Designing a minibinder against the IS66 accessory protein TnpB

The target is the IS66 family insertion sequence element accessory protein TnpB, from Eubacteriales.

Target sequence: MKRFAEGASRIFLACRSTDFRKQISGLIATVTLNFKLDPYNSSYVFIFCNRRKDSIKVLRYDYNGFVLATKKLLDDMKFQWPRTPDEVKEITFQQVEWLLQGLEIERKCLKIWRSVI

Starting binder sequence: SPENDEGWTEEEFKGQEIVELIVAARVVREQGKEDDDDFKRKFAKEEKKKVKKAKKLGLEKEVEEYLEKARKRWGQ

A model of the two together, with the target as the first chain:
Amino acid sequence: MKRFAEGASRIFLACRSTDFRKQISGLIATVTLNFKLDPYNSSYVFIFCNRRKDSIKVLRYDYNGFVLATKKLLDDMKFQWPRTPDEVKEITFQQVEWLLQGLEIERKCLKIWRSVI
Amino acid sequence: SPENDEGWTEEEFKGQEIVELIVAARVVREQGKEDDDDFKRKFAKEEKKKVKKAKKLGLEKEVEEYLEKARKRWGQ
């Protein structure tokens, strides 16, 4: 999953949950209409999460087609998806690694610690 | 909204996906965001396929309604 994203120059996270009945065409429309981004840019990677927060889909255009990768967590584990009013958020490769480890990508705990201390 | 779809049948959901792709392709063309003829061709090819499906399913009105909403959103 993170290796799939390593070749990209920009990684975009869909901040709201996505209905995973969407096929590639529905995800293309989401990127275009809701994020106002180019889904056919092969340097971009888009990451979507379902409502249950136990599955993600990663979409990337290769110059001859789309690749769609899925990761499903087991045993009621959940991704720590950002809670923001935005439709889309650009994130770093490090934030992808944190997300895949089940961590918050903004590291709010570290920020709170520094503020309290 | 299509992102909150817990009351949608499979047919309704599939119809909405067709509508959304057609509208996405038209908005991109109208806004002139396409700098690459290859990109325009790929989007137009997908739109053509979905328009055939939309016509078969009687979704032309839904396409026009959604297109109006999308134009306002992109204009902001």

All structures and binding outcomes here are computed predictions, so experiments might show something different.

1. The first step changes binder Pro2 to Glu and Glu17 to Met. Pro2, in the opening loop, grazes target Asp19, while Glu17, in helix 1, lies against target Lys22 and Gly26 and hydrogen-bonds to the Gln23 backbone. Is this variant an improvement or a regression? Neither; it is predicted to bind on par with the starting design, which is kept. Glu2 finds no lasting partner and Met17 touches only Lys22. Elsewhere, binder Trp74 gains contact with target Leu33, and binder Glu6 loses its salt bridge to target Arg51.

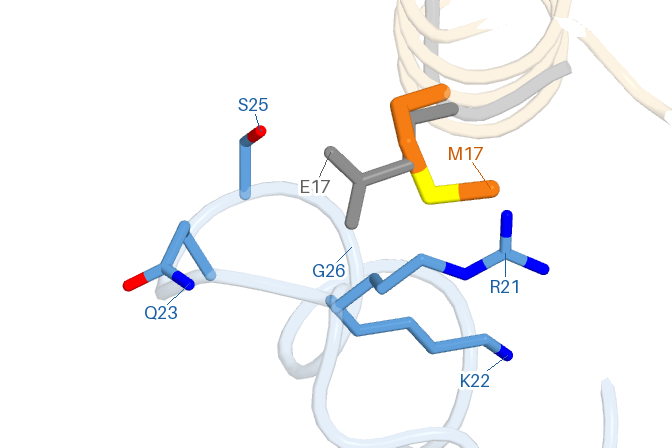
Glu17 to Met near target Lys22, Gln23 and Gly26, with the old side chain gray, the new one orange and target residues blue. The close-ups each come from a single predicted structure, whose polar contacts are dashed; the text goes by what most predictions agree on, which may be fewer bonds.

2. Binder Asp35, in the loop before helix 2, has no stable contact with the target. Does Asp35 to Phe make a better, worse or equivalent binder? A better one, by prediction, and the substitution is carried forward. Phe35 rests against target Lys36, Leu37 and Asp38. Binder Leu21 also reaches target Ser25, though binder Lys42, Arg73 and Trp74 give up some contact. The ring probably helps by burying more surface, and removing a negative charge near Asp38 may contribute.

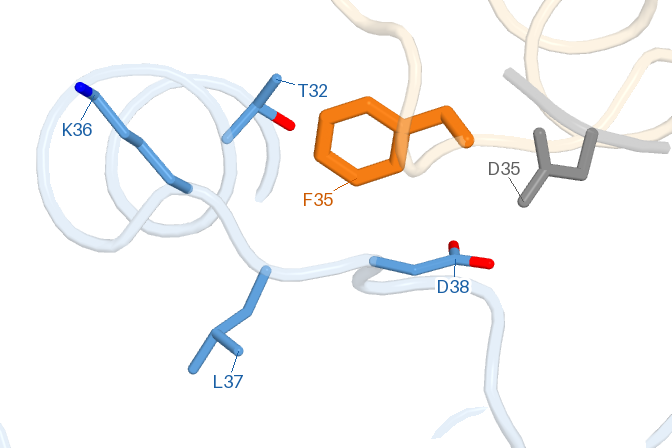
Asp35 to Phe, with the designs superimposed, beside target Lys36, Leu37 and Asp38.

3. Binder Glu20, in helix 1, forms a salt bridge with target Lys22. Does Glu20 to Phe hurt binding? Yes, it is predicted to, so Glu20 stays. The ring only brushes target Ala29 and Leu33, which seems too little to repay the loss of the charge pair.

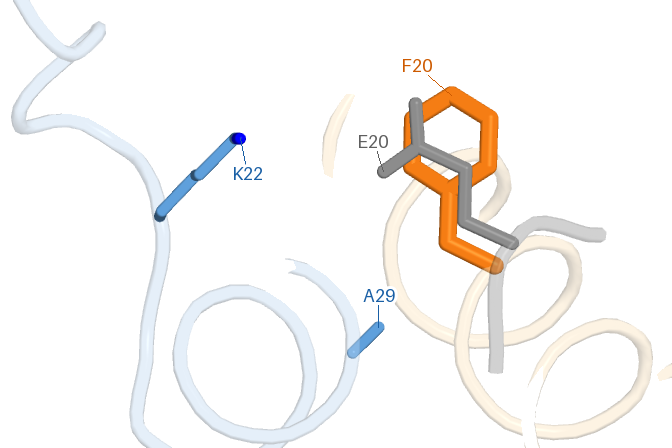
Glu20 to Phe, with target Lys22 and Ala29.

4. Binder Trp74, in helix 3, leans on target Lys36 and shares a backbone hydrogen bond with it. Is Trp74 to Ile harmful or helpful? Harmful, the prediction suggests, and Trp74 is retained. The variant cannot be placed reliably on the target, so its contacts are unknown. A short, branched side chain may be a poor replacement for a broad ring lying along the lysine's hydrocarbon stem.

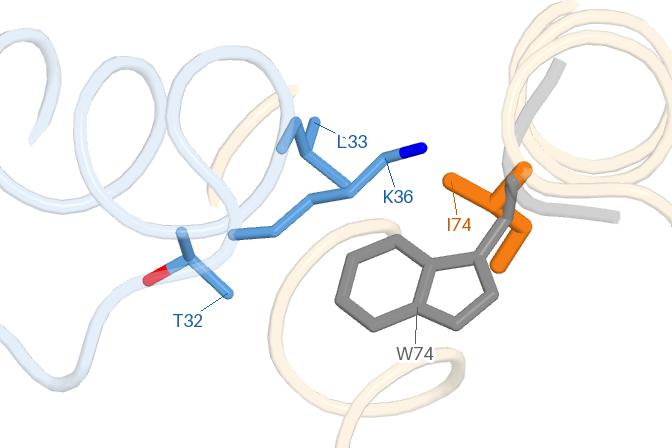
Trp74 to Ile, with target Thr32, Leu33 and Lys36.

5. Binder Glu17 now touches target Lys22 and Gly26 and hydrogen-bonds to the backbone of Gln23 and Gly26. Can Glu17 to Pro be regarded as beneficial for engaging the target? No, it is predicted to be detrimental and is dropped. Pro17 keeps only the Lys22 contact, and binder Lys42 loses its hydrogen bond to target Tyr61. Met17 also forgoes the glutamate's hydrogen bonding in step 1, with no net penalty, so proline's tendency to distort a helix is the likelier cause.

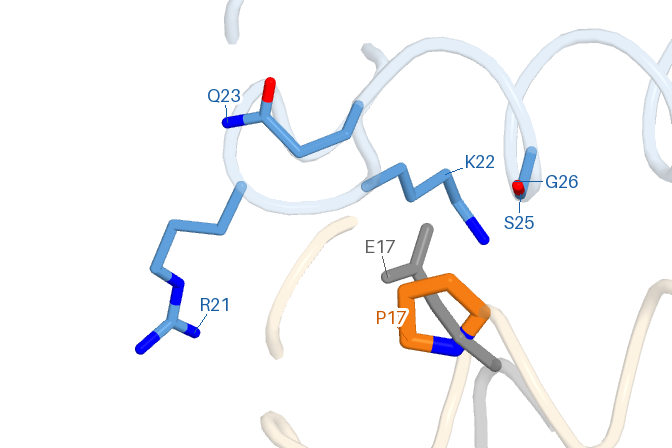
Glu17 to Pro, with target Lys22, Gln23 and Gly26.

6. Binder Phe39, in helix 2, sits against target Asp38, Pro39 and Tyr40. What verdict would you give Phe39 to Ser? Very favourable; predicted binding goes up sharply, and this becomes the best design so far. Ser39 hydrogen-bonds to Asp38 and still touches Tyr40. Binder Leu21 shifts from target Ser25 to Ile28, binder Val23 meets target Leu33, and binder Lys42 trades its hydrogen bond with target Tyr61 for packing. A small hydrogen-bond donor probably suits the carboxylate better than a bulky ring does, and may let helix 1 settle more closely.

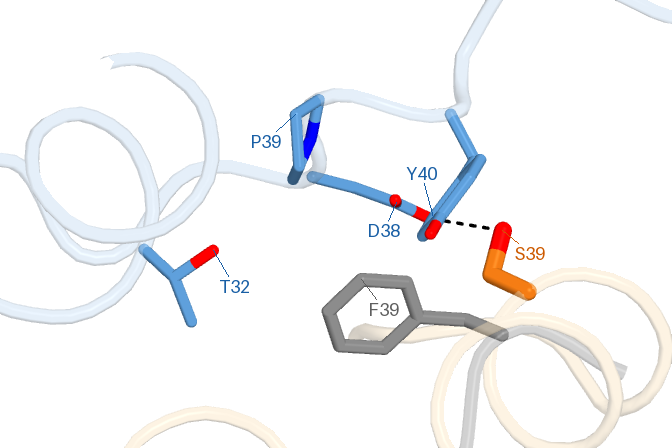
Phe39 to Ser, with target Asp38, Pro39 and Tyr40.

7. This step changes binder Asp5 to Tyr and Glu17 to Met. Asp5, in the opening loop, lies near the like charge of target Asp19, while Glu17 touches target Gly26 and bonds to the backbone there and at Gln23. Is the pair an improvement or a regression over the best design so far? A predicted improvement, and both substitutions are kept. Tyr5 lies against target Asp19 and Lys22, Met17 touches Lys22, and binder Tyr5 and Trp8 make backbone hydrogen bonds with target Arg21. Replacing charge repulsion with packing plausibly helps, but neither substitution is tried alone, so the credit belongs to the pair.

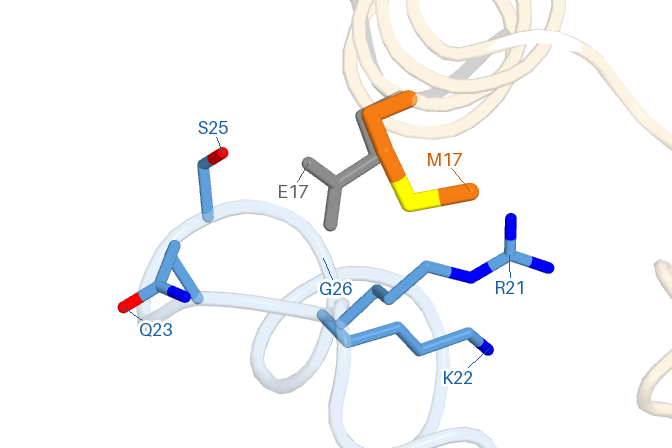
Glu17 to Met, with target Arg21, Lys22, Gln23 and Gly26.

8. Binder Lys42, in helix 2, lies against target Tyr40 and Tyr61. How would you rate Lys42 to His: better, worse or equivalent? Equivalent in predicted binding, so Lys42 remains. His42 touches both tyrosines and adds a hydrogen bond to Tyr61. That bond appears to be worth little, perhaps because it merely replaces bonds to water.

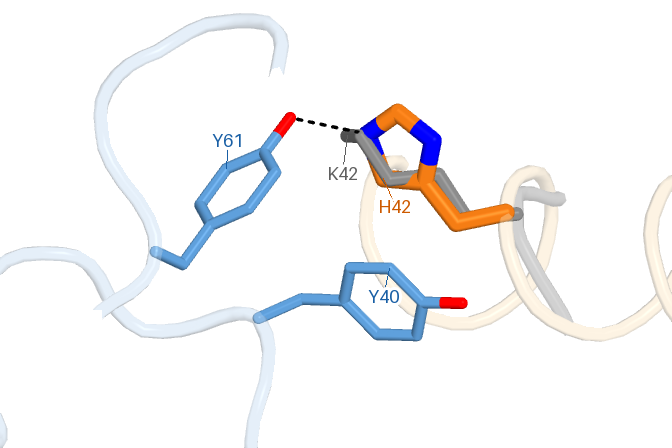
Lys42 to His, with target Tyr40 and Tyr61.

9. Binder Trp74 now contacts target Thr32 as well as Lys36, where it keeps its backbone hydrogen bond. Does Trp74 to Tyr hurt binding? No, modelled binding is essentially unchanged, and Trp74 stays. Tyr74 loses Thr32 but preserves the packing and the bond at Lys36. Set beside the isoleucine of step 4, this suggests that a flat aromatic side chain is what matters here.

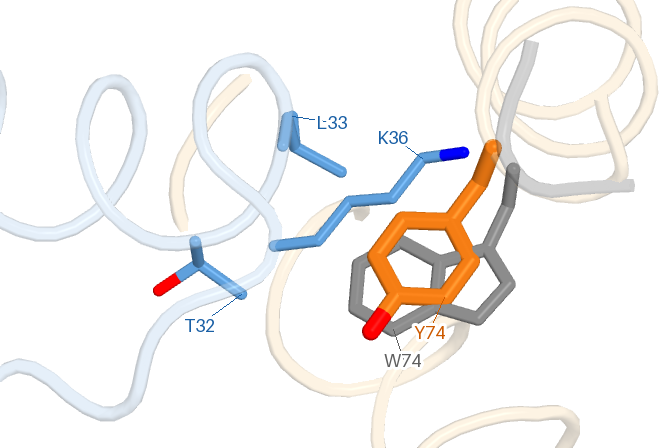
Trp74 to Tyr, with target Thr32, Leu33 and Lys36.

10. Binder Lys42 still rests on target Tyr40 and Tyr61. Is Lys42 to Leu harmful or helpful? Apparently neither, as predicted binding holds level, and the lysine is kept. Leu42 reaches the same tyrosines. With lysine, histidine and leucine performing alike, the position seems to supply packing surface, with no need for a positive charge.

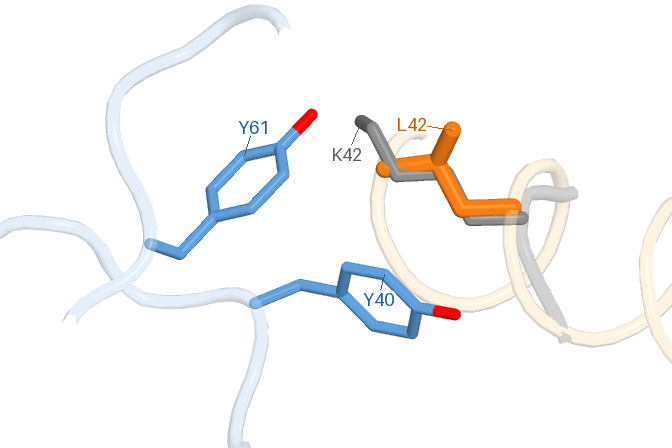
Lys42 to Leu, with target Tyr40 and Tyr61.

11. From its loop, binder Phe35 now covers target Thr32, Leu37 and Asp38. Can Phe35 to Asn be regarded as beneficial? No, it is predicted to be highly detrimental and is set aside. No dependable bound arrangement emerges for this variant. Since uncharged asparagine and charged aspartate both fall short of phenylalanine, the gain in step 2 probably owes more to the large hydrophobic ring than to removing a charge.

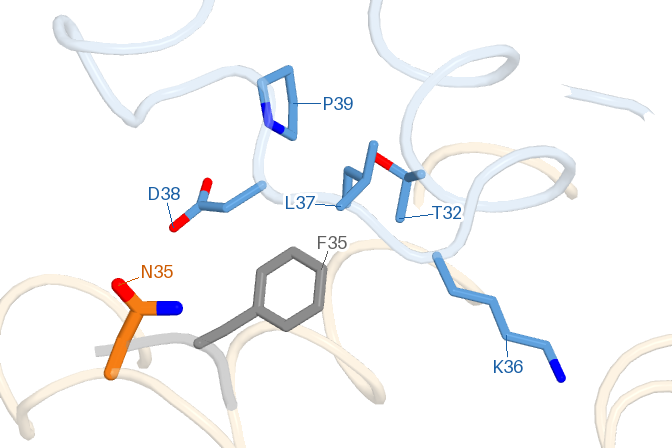
Phe35 to Asn, with the designs superimposed, beside target Thr32, Leu37 and Asp38.

12. In the binder's opening loop, Tyr5 contacts target Asp19, Arg21 and Lys22, and Glu6 forms a salt bridge with target Arg51. What verdict would you give Tyr5 to Pro together with Glu6 to Arg? Very unfavourable; computed binding falls steeply, and neither is kept. The binder docks differently, with Pro5 against target Asn41 and Arg6 pairing with target Asp38 and touching Tyr40. Proline removes the aromatic ring and constrains the backbone, while arginine would face a like charge at Arg51 in the former arrangement. Either or both could be responsible.

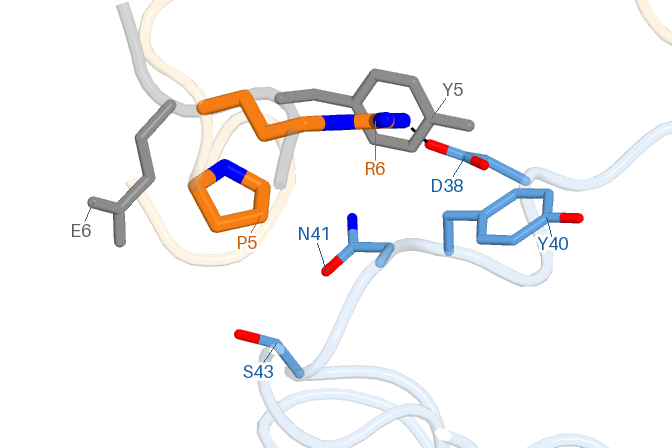
Tyr5 to Pro and Glu6 to Arg, with the designs superimposed, beside target Asp38, Tyr40 and Asn41.

13. Binder Ala24, in helix 1, nestles against Ala29, Thr32 and Leu33 of a target helix. Is Ala24 to Leu an improvement or a regression? A large predicted regression, so Ala24 stays. The binder takes up a different position, in which Leu24 only skims Thr32. The helices probably approach too closely here to admit a leucine, however well its hydrophobic character matches the surroundings.

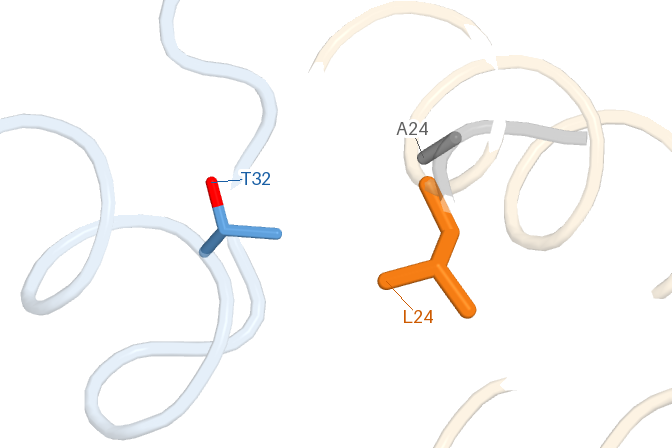
Ala24 to Leu, with the designs superimposed, beside target Thr32.

14. Binder Arg73, in helix 3, makes a backbone hydrogen bond with target Lys36. Does Arg73 to Lys give a better, worse or equivalent binder? An equivalent one, as modelled, and Arg73 is retained. Lys73 forms a salt bridge with target Glu87 in place of the Lys36 bond. Both side chains are long and positive, and the exchanged interactions may roughly balance.

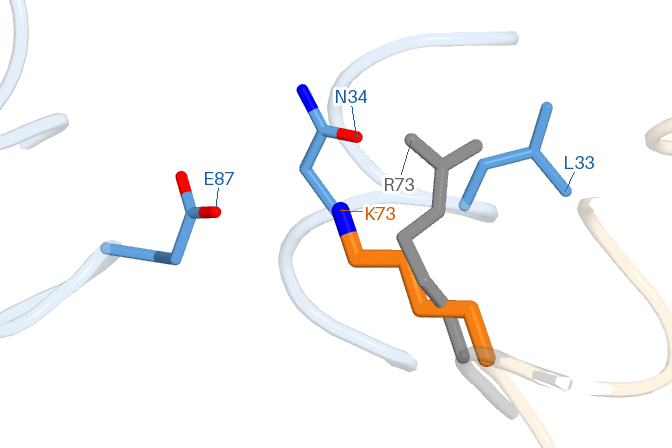
Arg73 to Lys, with target Leu33, Asn34 and Glu87.

15. This step combines binder Ala24 to Leu with Phe43 to Leu. Ala24 meets target Ala29, Thr32 and Leu33, while Phe43, in helix 2, fits among target Ile28, Thr32, Pro39 and Tyr40. Does the pair hurt binding? Yes, severely in the prediction, and it is discarded. The variant has no trustworthy placement on the target. Shrinking residue 43 evidently fails to rescue the larger residue 24, but because Leu24 is so damaging alone, the effect of Leu43 itself remains unknown.

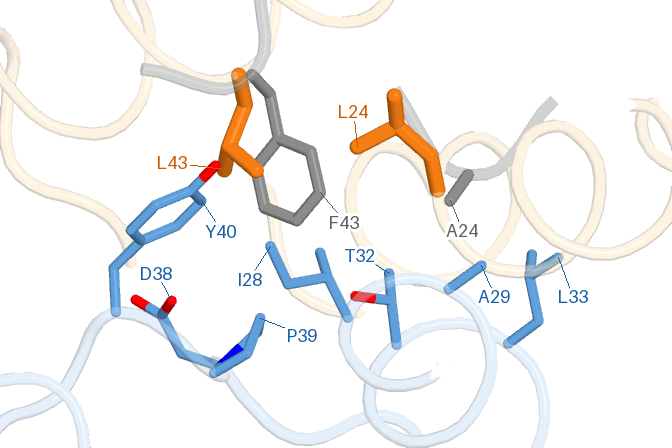
Ala24 to Leu and Phe43 to Leu, with the designs superimposed, beside target Ile28, Ala29, Thr32, Leu33 and Tyr40.

16. Binder Ser1, at the tip of the opening loop, makes only glancing contact with target Arg16 and Glu87. Is Ser1 to Asn harmful or helpful? Neither, going by the prediction, so Ser1 remains. Asn1 has no consistent partner, although binder Glu3 gains a hydrogen bond to target Asn34. The chain end is probably too loosely engaged to matter much.

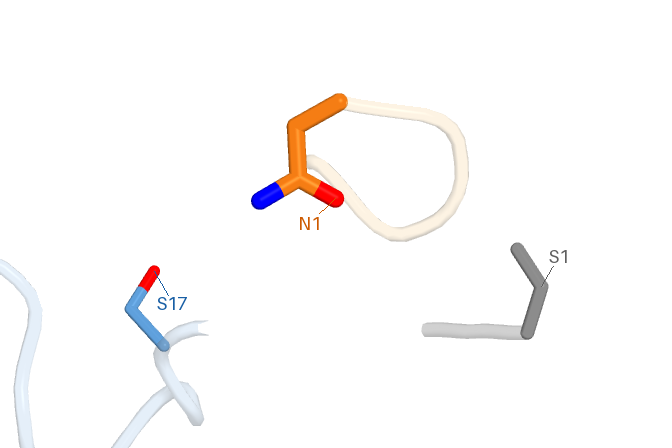
Ser1 to Asn, with the designs superimposed, beside target Ser17.

17. Binder Ser39 hydrogen-bonds to target Asp38 and touches Tyr40. Can Ser39 to Asn be regarded as beneficial? No, it is predicted to be inconsequential, and Ser39 is kept. Asn39 preserves both interactions and also packs against Asp38. Binder Phe35 gains contact with target Lys36, binder Asp36 is no longer close to the like charge of Asp38, and binder Phe43 loses target Ile28. The tie supports the idea that position 39 suits a compact hydrogen-bond donor.

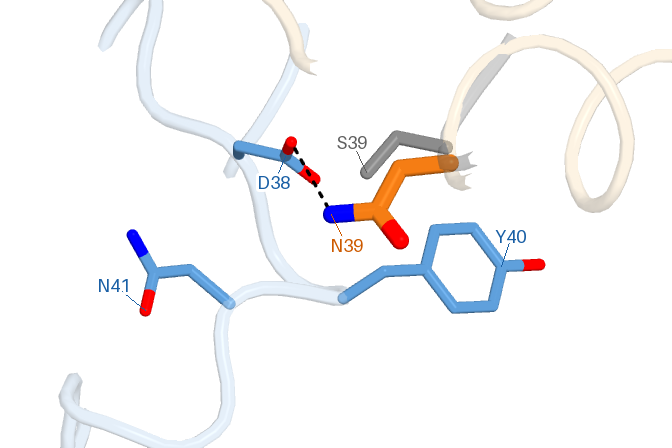
Ser39 to Asn, with target Asp38, Tyr40 and Asn41.

18. Binder Val28, in helix 1, just reaches target Thr32. What verdict would you give Val28 to Arg? Very unfavourable; predicted binding drops a long way, and Val28 stays. Arg28 forms a salt bridge with target Asp38, but binder Phe35 loses target Thr32 and binder Ser39 loses target Tyr40. The long, charged side chain probably crowds a patch that already fits well, costing more than the salt bridge returns.

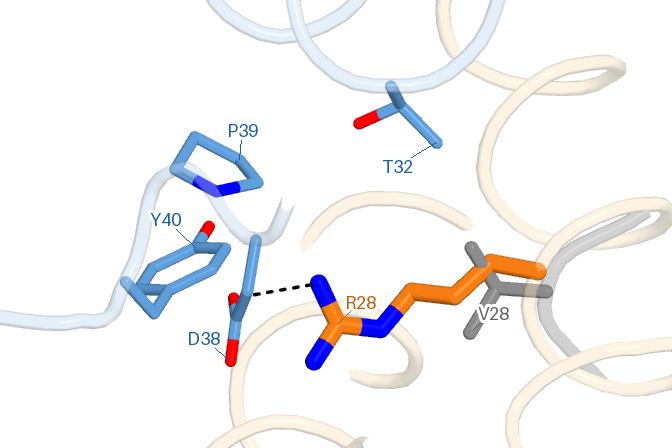
Val28 to Arg, with target Thr32, Asp38 and Tyr40.

The best design overall is the one from step 7, carrying Asp5 to Tyr, Glu17 to Met, Asp35 to Phe and Phe39 to Ser. It is predicted to bind far better than the starting design, and its interface is modelled with confidence.

Final binder sequence: SPENYEGWTEEEFKGQMIVELIVAARVVREQGKEFDDDSKRKFAKEEKKKVKKAKKLGLEKEVEEYLEKARKRWGQ

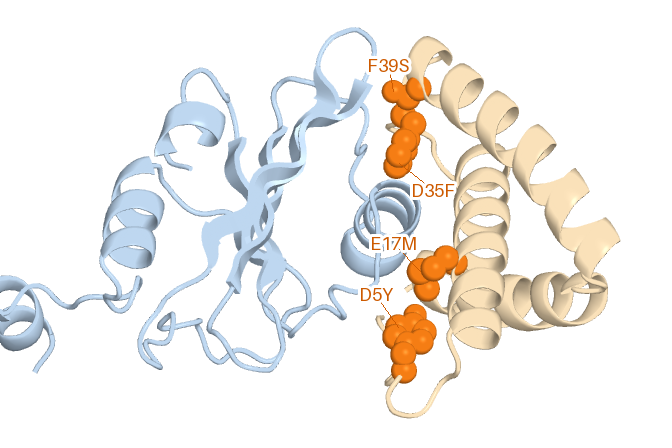
The whole final complex, with the target pale blue, the binder pale orange and the side chains that differ from the start as orange spheres.

Around target Thr32 and the loop from Lys36 to Tyr40, the predictions favour a large hydrophobic ring at binder position 35, a compact donor such as Ser or Asn at 39 to meet target Asp38, and an aromatic residue at 74 against target Lys36. Binder Phe43 also packs here, though it is never varied alone. Along the target helix they favour a small residue at binder position 24, with binder Val23 and Val27 resting on target Leu33.

Near target Asp19 to Lys22, they favour binder Tyr5 and Met17 taken together, and Glu over Phe at 20. Binder positions 1, 42 and 73 tolerate the substitutions tried. The predictions argue against bulk at 24, arginine at 28, a small polar residue at 35, isoleucine at 74, proline at 17, and Pro5 combined with Arg6. An added hydrogen bond or salt bridge does not by itself raise predicted binding, especially when nearby packing is lost to make it.